# Tuning a nanobody against Pseudomonas immunity protein 8

The target is immunity protein 8 from Pseudomonas: MNAKLKRVHSPDIYNLENHHPECSDDFSFLLQAMIGPADEDGEESFDIEVCTPKWIEKKLGLDEVLVGMHYIIVREYNYQKIIHTIEKFLLSCSGANWNEVSKKVSRLGLWEFESYEDGGHE

The starting nanobody, numbered sequentially along its chain: QVQLVESGGGLVQPGGSLRLSCAASGFTLSLRYMIWVRQAPGKGPEWIAYIRRLGSEIRDDSTKGRFTISRDNAKNTLYLQMTSLKPEDTALYYCARDAPGDRAFAYRGPGTQVTVSS

Predicted structure:
């Protein structure tokens, strides 16, 4: 079973394909990669923060620490490069079933059904 | 399992201030795209603000400069700080987690009423 990018969506950007950031080297937004089995209908969301080095530098400030998971870091906005990067990652996300595939895909983006473990107990 | 519970609403005079809270359980709030929405009587829902891992924005022009969105990661709680309140801010305020792939809310709270009246 192989993963396929079915579509992309952003609550921040109406039209990702035609988007032009106000600052070409200083932005961030949420990209929702809608990914499912290549040979089946259906999709699940994997959240990715797309951002520039200048944006990250501002968020770090003097004493901030950012956990660098589920980011795509770019110097400028290029829709096709972002899509290609995601699709290239998915080539390594094969497995026996969707549960196995989705665990590999979740290294790229935060899975929509990922739950908070309240209280921190085992 | 996912729950959102708002609090902090009430009756306030014009020019007053309120801080709304949205307590989240069943997921890590700081990792998700969270929004504040208000709905006044006779109006449709109004998306006021969002917060996500790397950014936040007050989307509604009428509340820019008066409202601030923030969160406390240790308490898994979202906030809306409201100042210089006006009668037109009277509405039911609720928080929501954005639904993947569209603008429909996957999870929302029951809301907290804000009434601005002399």
């Amino acid at each position: 079973m192989n993963a396929k990018l079915k579509r992309v969506h952003s609550p921040d950007i109406y039209n990702l394909e035609n988007h032009h950031p106000e600052c070409s080297d200083d932005f961030s937004f949420l990209l929702q990669a809608m990914i499912g089995p290549a040979d089946e209908d259906g999709e699940e969301s994997f959240d990715i923060e797309v951002c520039t080095p200048k944006w990250i530098e501002k968020k770090l400030g003097l004493d901030e620490v950012l956990v660098g998971m589920h980011y795509i870091i770019v110097r400028e906005y290029n829709y096709q490069k972002i899509i290609h990067t995601i699709e290239k990652f998915l080539l390594s996300c094969s497995g026996a079933n969707w549960n196995e595939v989705s665990k590999k895909v979740s290294r790229l983006g935060l899975w929509e059904f990922e739950s908070y473990e309240d209280g921190g107990h085992e | 399992q996912v729950q959102l519970v708002e609090s902090g609403g009430g009756l306030v005079q014009p020019g007053g201030s309120l801080r709304l809270s949205c307590a989240a359980s069943g997921f890590t709030l700081s990792l998700r795209y969270m929004i504040w929405v208000r709905q006044a009587p006779g109006k449709g829902p109004e998306w006021i603000a969002y917060i996500r891992r790397l950014g936040s924005e007050i989307r509604d022009d009428s509340t820019k400069g008066r409202f601030t969105i923030s969160r406390d990661n240790a308490k898994n709680t979202l906030y809306l700080q409201m100042t210089s309140l006006k009668p037109e801010d009277t509405a039911l305020y609720y928080c929501a987690r954005d639904a993947p792939g569209d603008r429909a809310f996957a999870y929302r709270g029951p809301g907290t009423q804000v009434t601005v009246s002399s």

All structures and outcomes here come from computation rather than laboratory measurement.

## Across the three binding loops

What happens if the binder's phenylalanine 27 goes to tyrosine and leucine 54 to glycine? Phe27, in CDR1, has no stable partner, while Leu54, in CDR2, lies against target Glu49, Cys51, Leu66 and Tyr71. The variant ranks far lower, with no reliable binding mode. Glycine may leave CDR2 too flexible, though either mutation could be responsible.

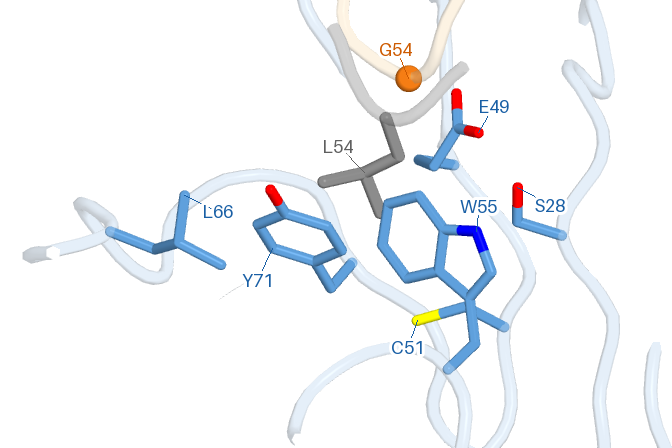
Leucine 54 to glycine near target Glu49, Leu66 and Tyr71, with the old side chain gray, the new orange and the target blue. These views use one predicted model apiece and draw its polar contacts as dashes; the text goes by what most predictions agree on, which may be fewer bonds.

What about proline 100 to threonine with glycine 101 to alanine, in CDR3? Pro100 rests on target Met34, Ser45 and Glu112, and the Gly101 backbone hydrogen-bonds to target Gln32. This pair is expected to hurt. Thr100 only grazes the target and Ala101 meets its His9, apparently a poor exchange.

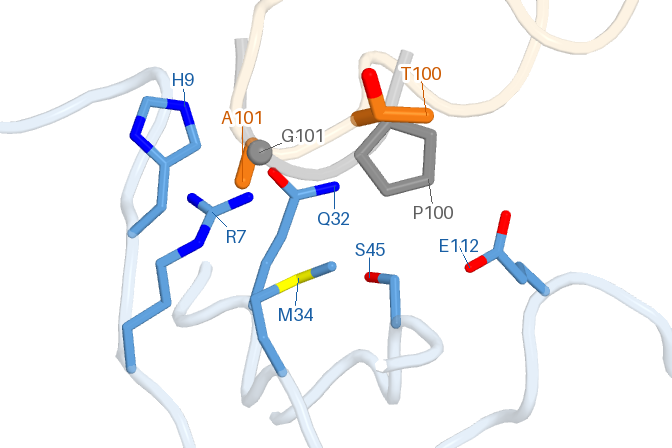
Proline 100 to threonine and glycine 101 to alanine, near target His9, Gln32 and Met34.

How does CDR1 take phenylalanine 27 to leucine and threonine 28 to serine? Neither original residue consistently touches the target. The variant ranks lower, leaving the starting design as the reference. Ser28 reaches target Tyr116, so the contacts do not explain the drop.

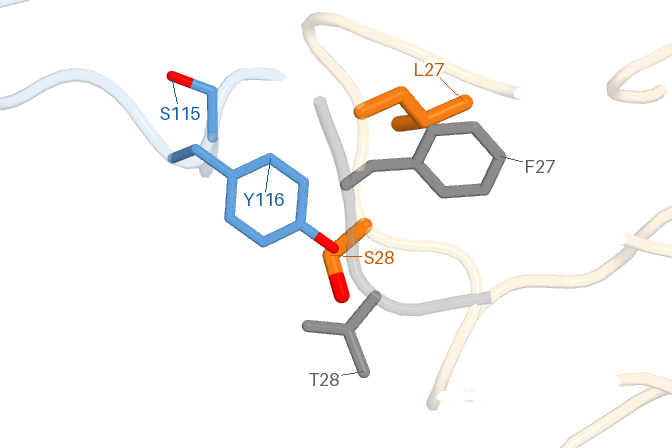
Phenylalanine 27 to leucine and threonine 28 to serine, beside target Ser115 and Tyr116.

And threonine 28 to isoleucine with aspartate 98 to tyrosine? Thr28 is unengaged, and Asp98, in CDR3, just brushes target Pro11. The pair is predicted to strengthen binding and becomes the reference. Ile28 meets target Tyr116, while Tyr98 hydrogen-bonds to target His9 and covers Pro11 and Gln32. A ring with a hydroxyl plausibly suits that partly polar patch.

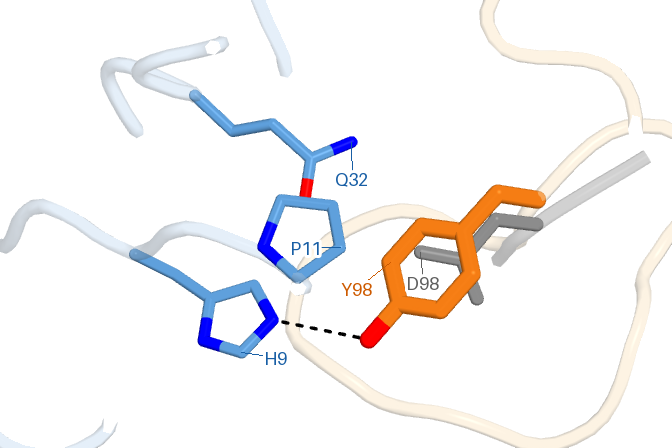
Aspartate 98 to tyrosine, among target His9, Pro11 and Gln32.

## CDR1 and CDR2 on the acidic surface

What follows from arginine 52 to histidine and arginine 59 to tyrosine? These CDR2 arginines form salt bridges with target Glu49 and Asp12, respectively. Predicted binding weakens sharply, and no convincing complex emerges, probably because two positive charges leave an acidic surface.

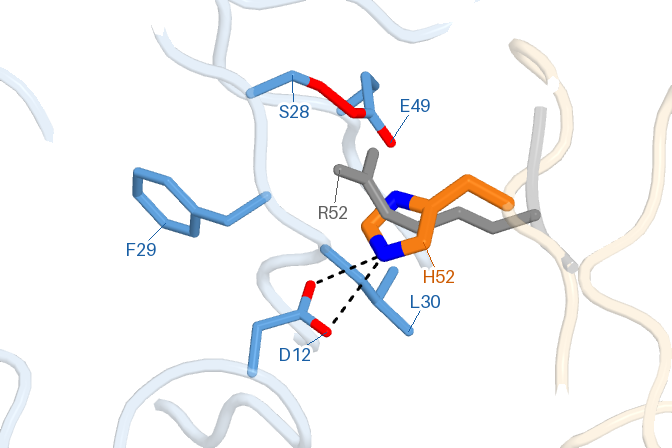
Arginine 52 to histidine, near target Asp12, Ser28 and Glu49.

How do arginine 32 to threonine and arginine 53 to leucine fare? Arg32 pairs with target Asp47 and hydrogen-bonds to the Trp111 backbone; Arg53 bonds to the target backbone at Val67 and Met69. The variant ranks much lower, and its placement is uncertain. Neither replacement has arginine's reach or charge, a likely cause.

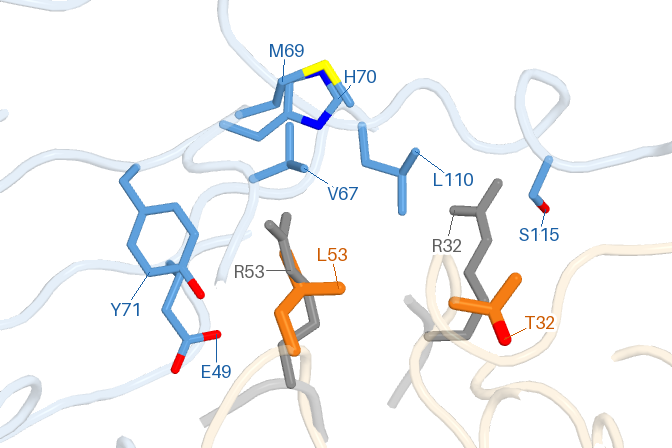
Arginine 32 to threonine and arginine 53 to leucine, near target Val67, Met69 and Leu110.

What of tyrosine 33 to histidine with glycine 55 to histidine? Tyr33 hydrogen-bonds to target Asp12 and touches Pro11 and Leu30, while Gly55 skims target Lys59. These mutations are expected to hurt badly, and the binder finds no dependable position. A shorter ring may miss Asp12, or position 55 may resist a side chain.

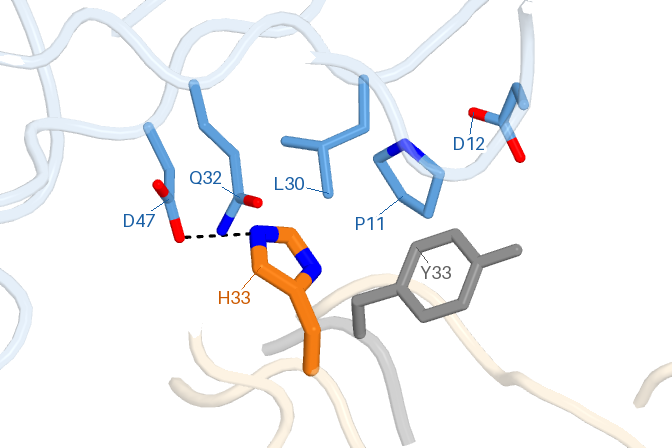
Tyrosine 33 to histidine, beside target Pro11, Asp12 and Leu30.

What does arginine 52 to leucine do alone? Besides pairing with target Glu49, Arg52 hydrogen-bonds to Ser28. The variant ranks far lower. Leu52 settles against target Phe29 and Leu30, and the binder's Arg53 takes over the Glu49 salt bridge but loses its bond to Val67. Hydrophobic contact seems unable to replace the polar network.

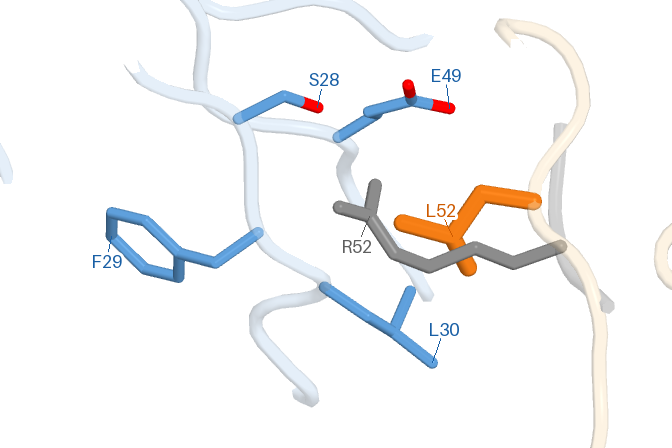
Arginine 52 to leucine, with target Ser28, Phe29, Leu30 and Glu49.

## The tips of CDR2 and CDR3

What if leucine 54 goes to asparagine and proline 100 to aspartate? Leu54 sits in a largely hydrophobic target patch including Trp55 and Leu66, and Pro100 touches target Met34 and Ser45. The variant ranks higher and is the new reference. Asn54 stays against Trp55 and makes a backbone hydrogen bond to target Lys59. Asp100 forms a salt bridge with target Arg7, which may outweigh repulsion from nearby Glu43.

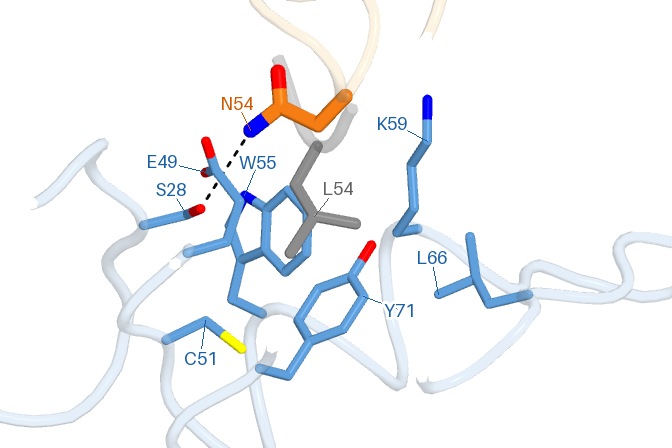
Leucine 54 to asparagine, near target Trp55, Lys59 and Leu66.

How about glycine 26 to threonine with asparagine 54 to valine? Gly26 lightly touches target Glu114 and Ser115, and Asn54 contacts target Trp55 and Lys59. Predicted binding is essentially unchanged, so the reference stays. Thr26 gains a backbone bond to target Tyr116, while Val54 keeps Trp55 but loses the Lys59 bond. The effects may cancel.

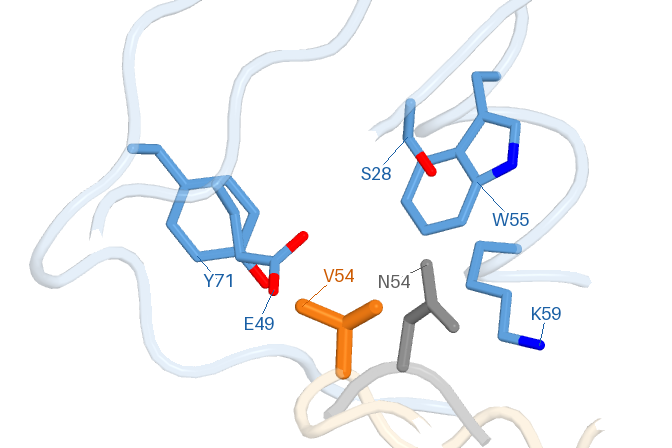
Asparagine 54 to valine, beside target Trp55 and Lys59.

What comes of arginine 53 to tryptophan? Arg53 lies against target Tyr71 and hydrogen-bonds to the Met69 backbone. The mutation is predicted to weaken binding greatly, leaving no trustworthy complex. A rigid, bulky ring probably cannot follow arginine's path to that backbone.

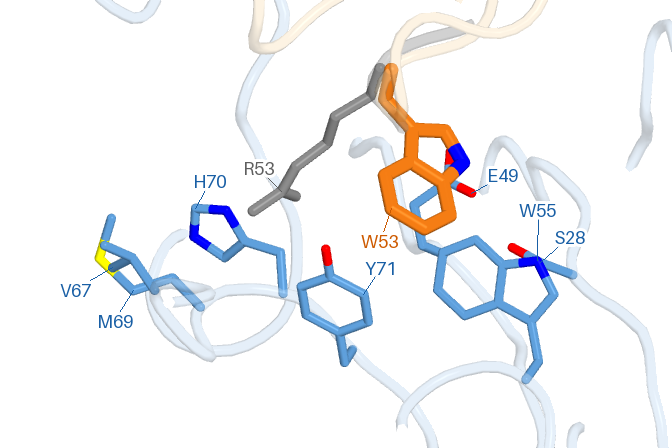
Arginine 53 to tryptophan, laid onto the reference pose near target Met69 and Tyr71.

## Where CDR1 meets CDR3

Where do arginine 32 to tryptophan and tyrosine 98 to lysine lead? Arg32 engages target Asp47, Leu110 and Trp111, while Tyr98 spans target His9, Pro11, Leu30 and Gln32. The variant ranks far lower and lacks a clear binding mode. Losing either the salt bridge or the broad ring contact could explain it.

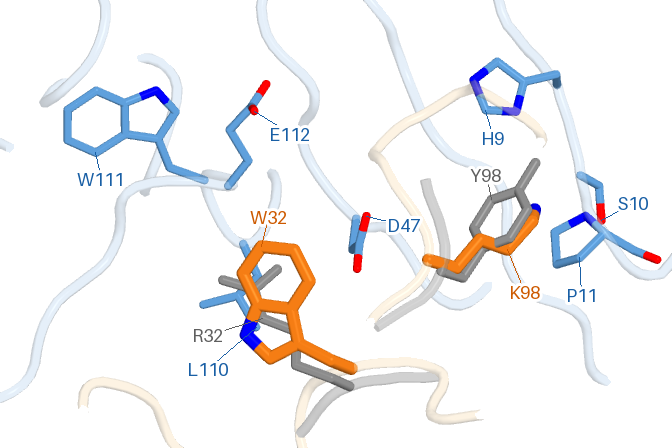
Arginine 32 to tryptophan and tyrosine 98 to lysine, laid onto the reference pose near target His9, Pro11 and Asp47.

What about glycine 55 to glutamine with tyrosine 98 to asparagine? Gly55 hardly reaches target Lys59, whereas Tyr98 covers the patch around target His9. This is expected to hurt severely, and the complex is poorly defined. Asparagine may be too small for the patch, though Gln55 could contribute.

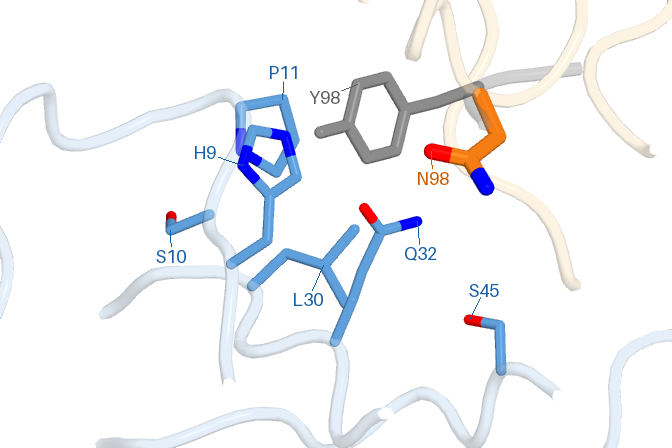
Tyrosine 98 to asparagine, among target His9, Pro11, Leu30 and Gln32.

How do isoleucine 28 to leucine and arginine 32 to tyrosine compare? Ile28 touches target Tyr116, and Arg32 pairs with target Asp47. The variant ranks much lower, with no reliable placement. Every Arg32 replacement fares this way, suggesting its charge matters, although each comes with a second mutation.

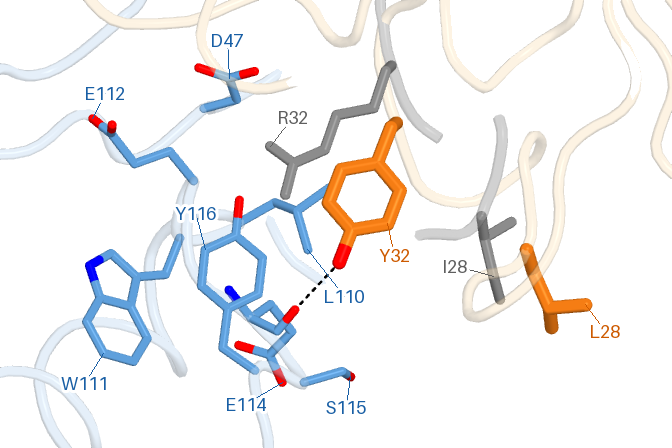
Isoleucine 28 to leucine and arginine 32 to tyrosine, near target Asp47, Leu110 and Tyr116.

## Around the target's C-terminal loop

What does arginine 103 to serine do? This CDR3 arginine forms a salt bridge with target Glu112. The mutation is predicted to weaken binding substantially, and no convincing arrangement remains. Short, neutral serine presumably cannot hold the acidic loop.

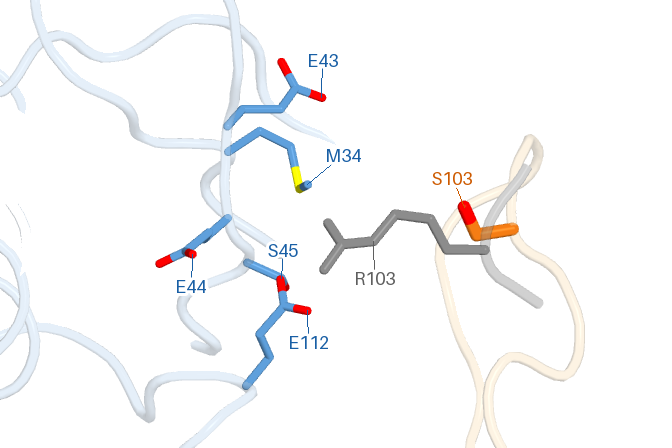
Arginine 103 to serine, near target Met34, Glu43 and Glu112.

What happens on returning aspartate 100 to proline? Asp100 pairs with target Arg7 and touches His9. The variant ranks far lower. Proline regains target Met34, Ser45 and Glu112, but the salt bridge disappears, as does the bond from binder Tyr107 to Glu112. This single mutation supports a role for Asp100 in the earlier paired gain, probably through charge.

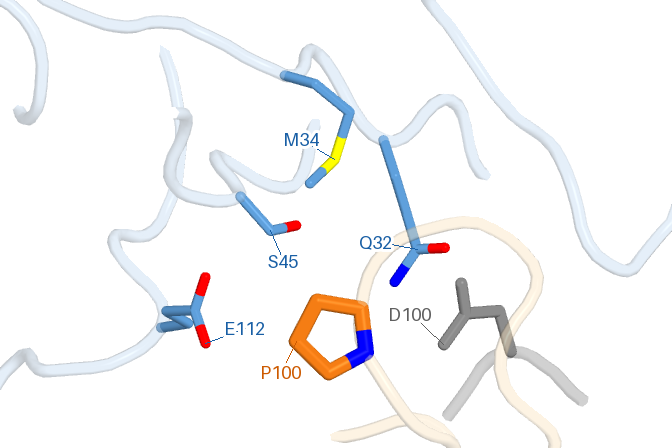
Aspartate 100 to proline near target Met34, Ser45 and Glu112, with the old binder laid onto the new pose.

And glycine 55 to glutamate with tyrosine 107 to serine? Gly55 grazes target Lys59, and Tyr107, in CDR3, hydrogen-bonds to target Glu112. The pair is expected to hurt greatly. Glu55 forms no salt bridge with Lys59, and Ser107 loses steady contact. The missing bond or the loss of glycine's flexibility may be responsible.

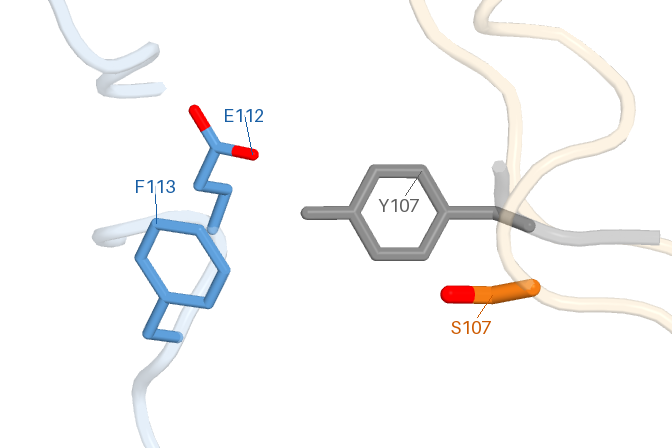
Tyrosine 107 to serine, beside target Glu112 and Phe113.

What of changing isoleucine 28 back to threonine? Ile28 rests against target Tyr116. The mutation is expected to help, and it is kept. Thr28 has no stable partner, but binder Asn54 now meets target Leu66, and binder Arg103 meets target Glu43. The benefit may be indirect, and it hints that Tyr98 drove the gain it shared with Ile28.

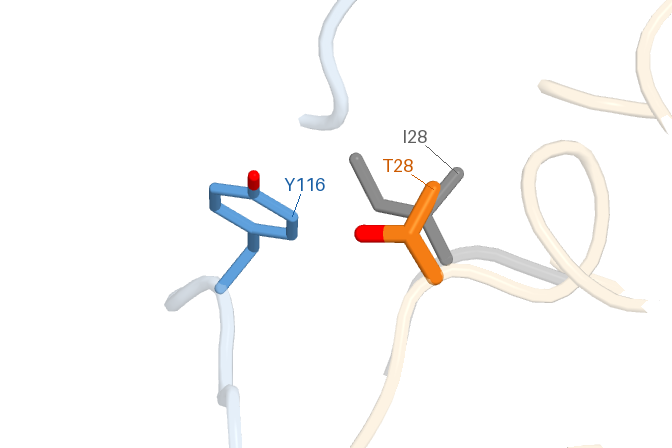
Isoleucine 28 to threonine, near target Tyr116.

## The whole interface

That variant is the best overall and ranks far higher than the start. It carries leucine 54 to asparagine, aspartate 98 to tyrosine and proline 100 to aspartate.

Its sequence is: QVQLVESGGGLVQPGGSLRLSCAASGFTLSLRYMIWVRQAPGKGPEWIAYIRRNGSEIRDDSTKGRFTISRDNAKNTLYLQMTSLKPEDTALYYCARYADGDRAFAYRGPGTQVTVSS

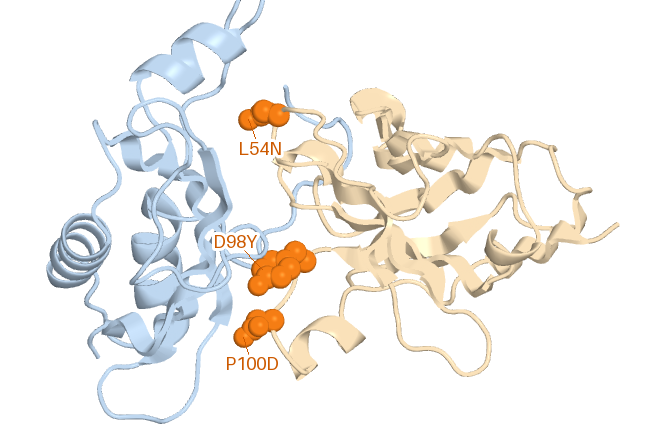
The final complex, with the target pale blue, the binder pale orange and side chains that differ from the start as orange spheres.

The predictions favor a binder that offers arginines to this target's acidic side chains and exposed backbone. Single mutations support Arg52, Arg53 and Arg103, and paired ones point to Arg32. They also favor aspartate at position 100, opposite target Arg7. Tyrosines at 33, 98 and 107 appear useful for hydrogen bonds to target Asp12, His9 and Glu112, respectively, though none is tested alone.

Binder position 54 seems more permissive, accommodating asparagine or valine, and threonine beats isoleucine at 28 despite making less contact. Glycine is the cautious choice at 55. Above all, the predictions argue against trading the interface arginines for hydrophobic, aromatic or short side chains.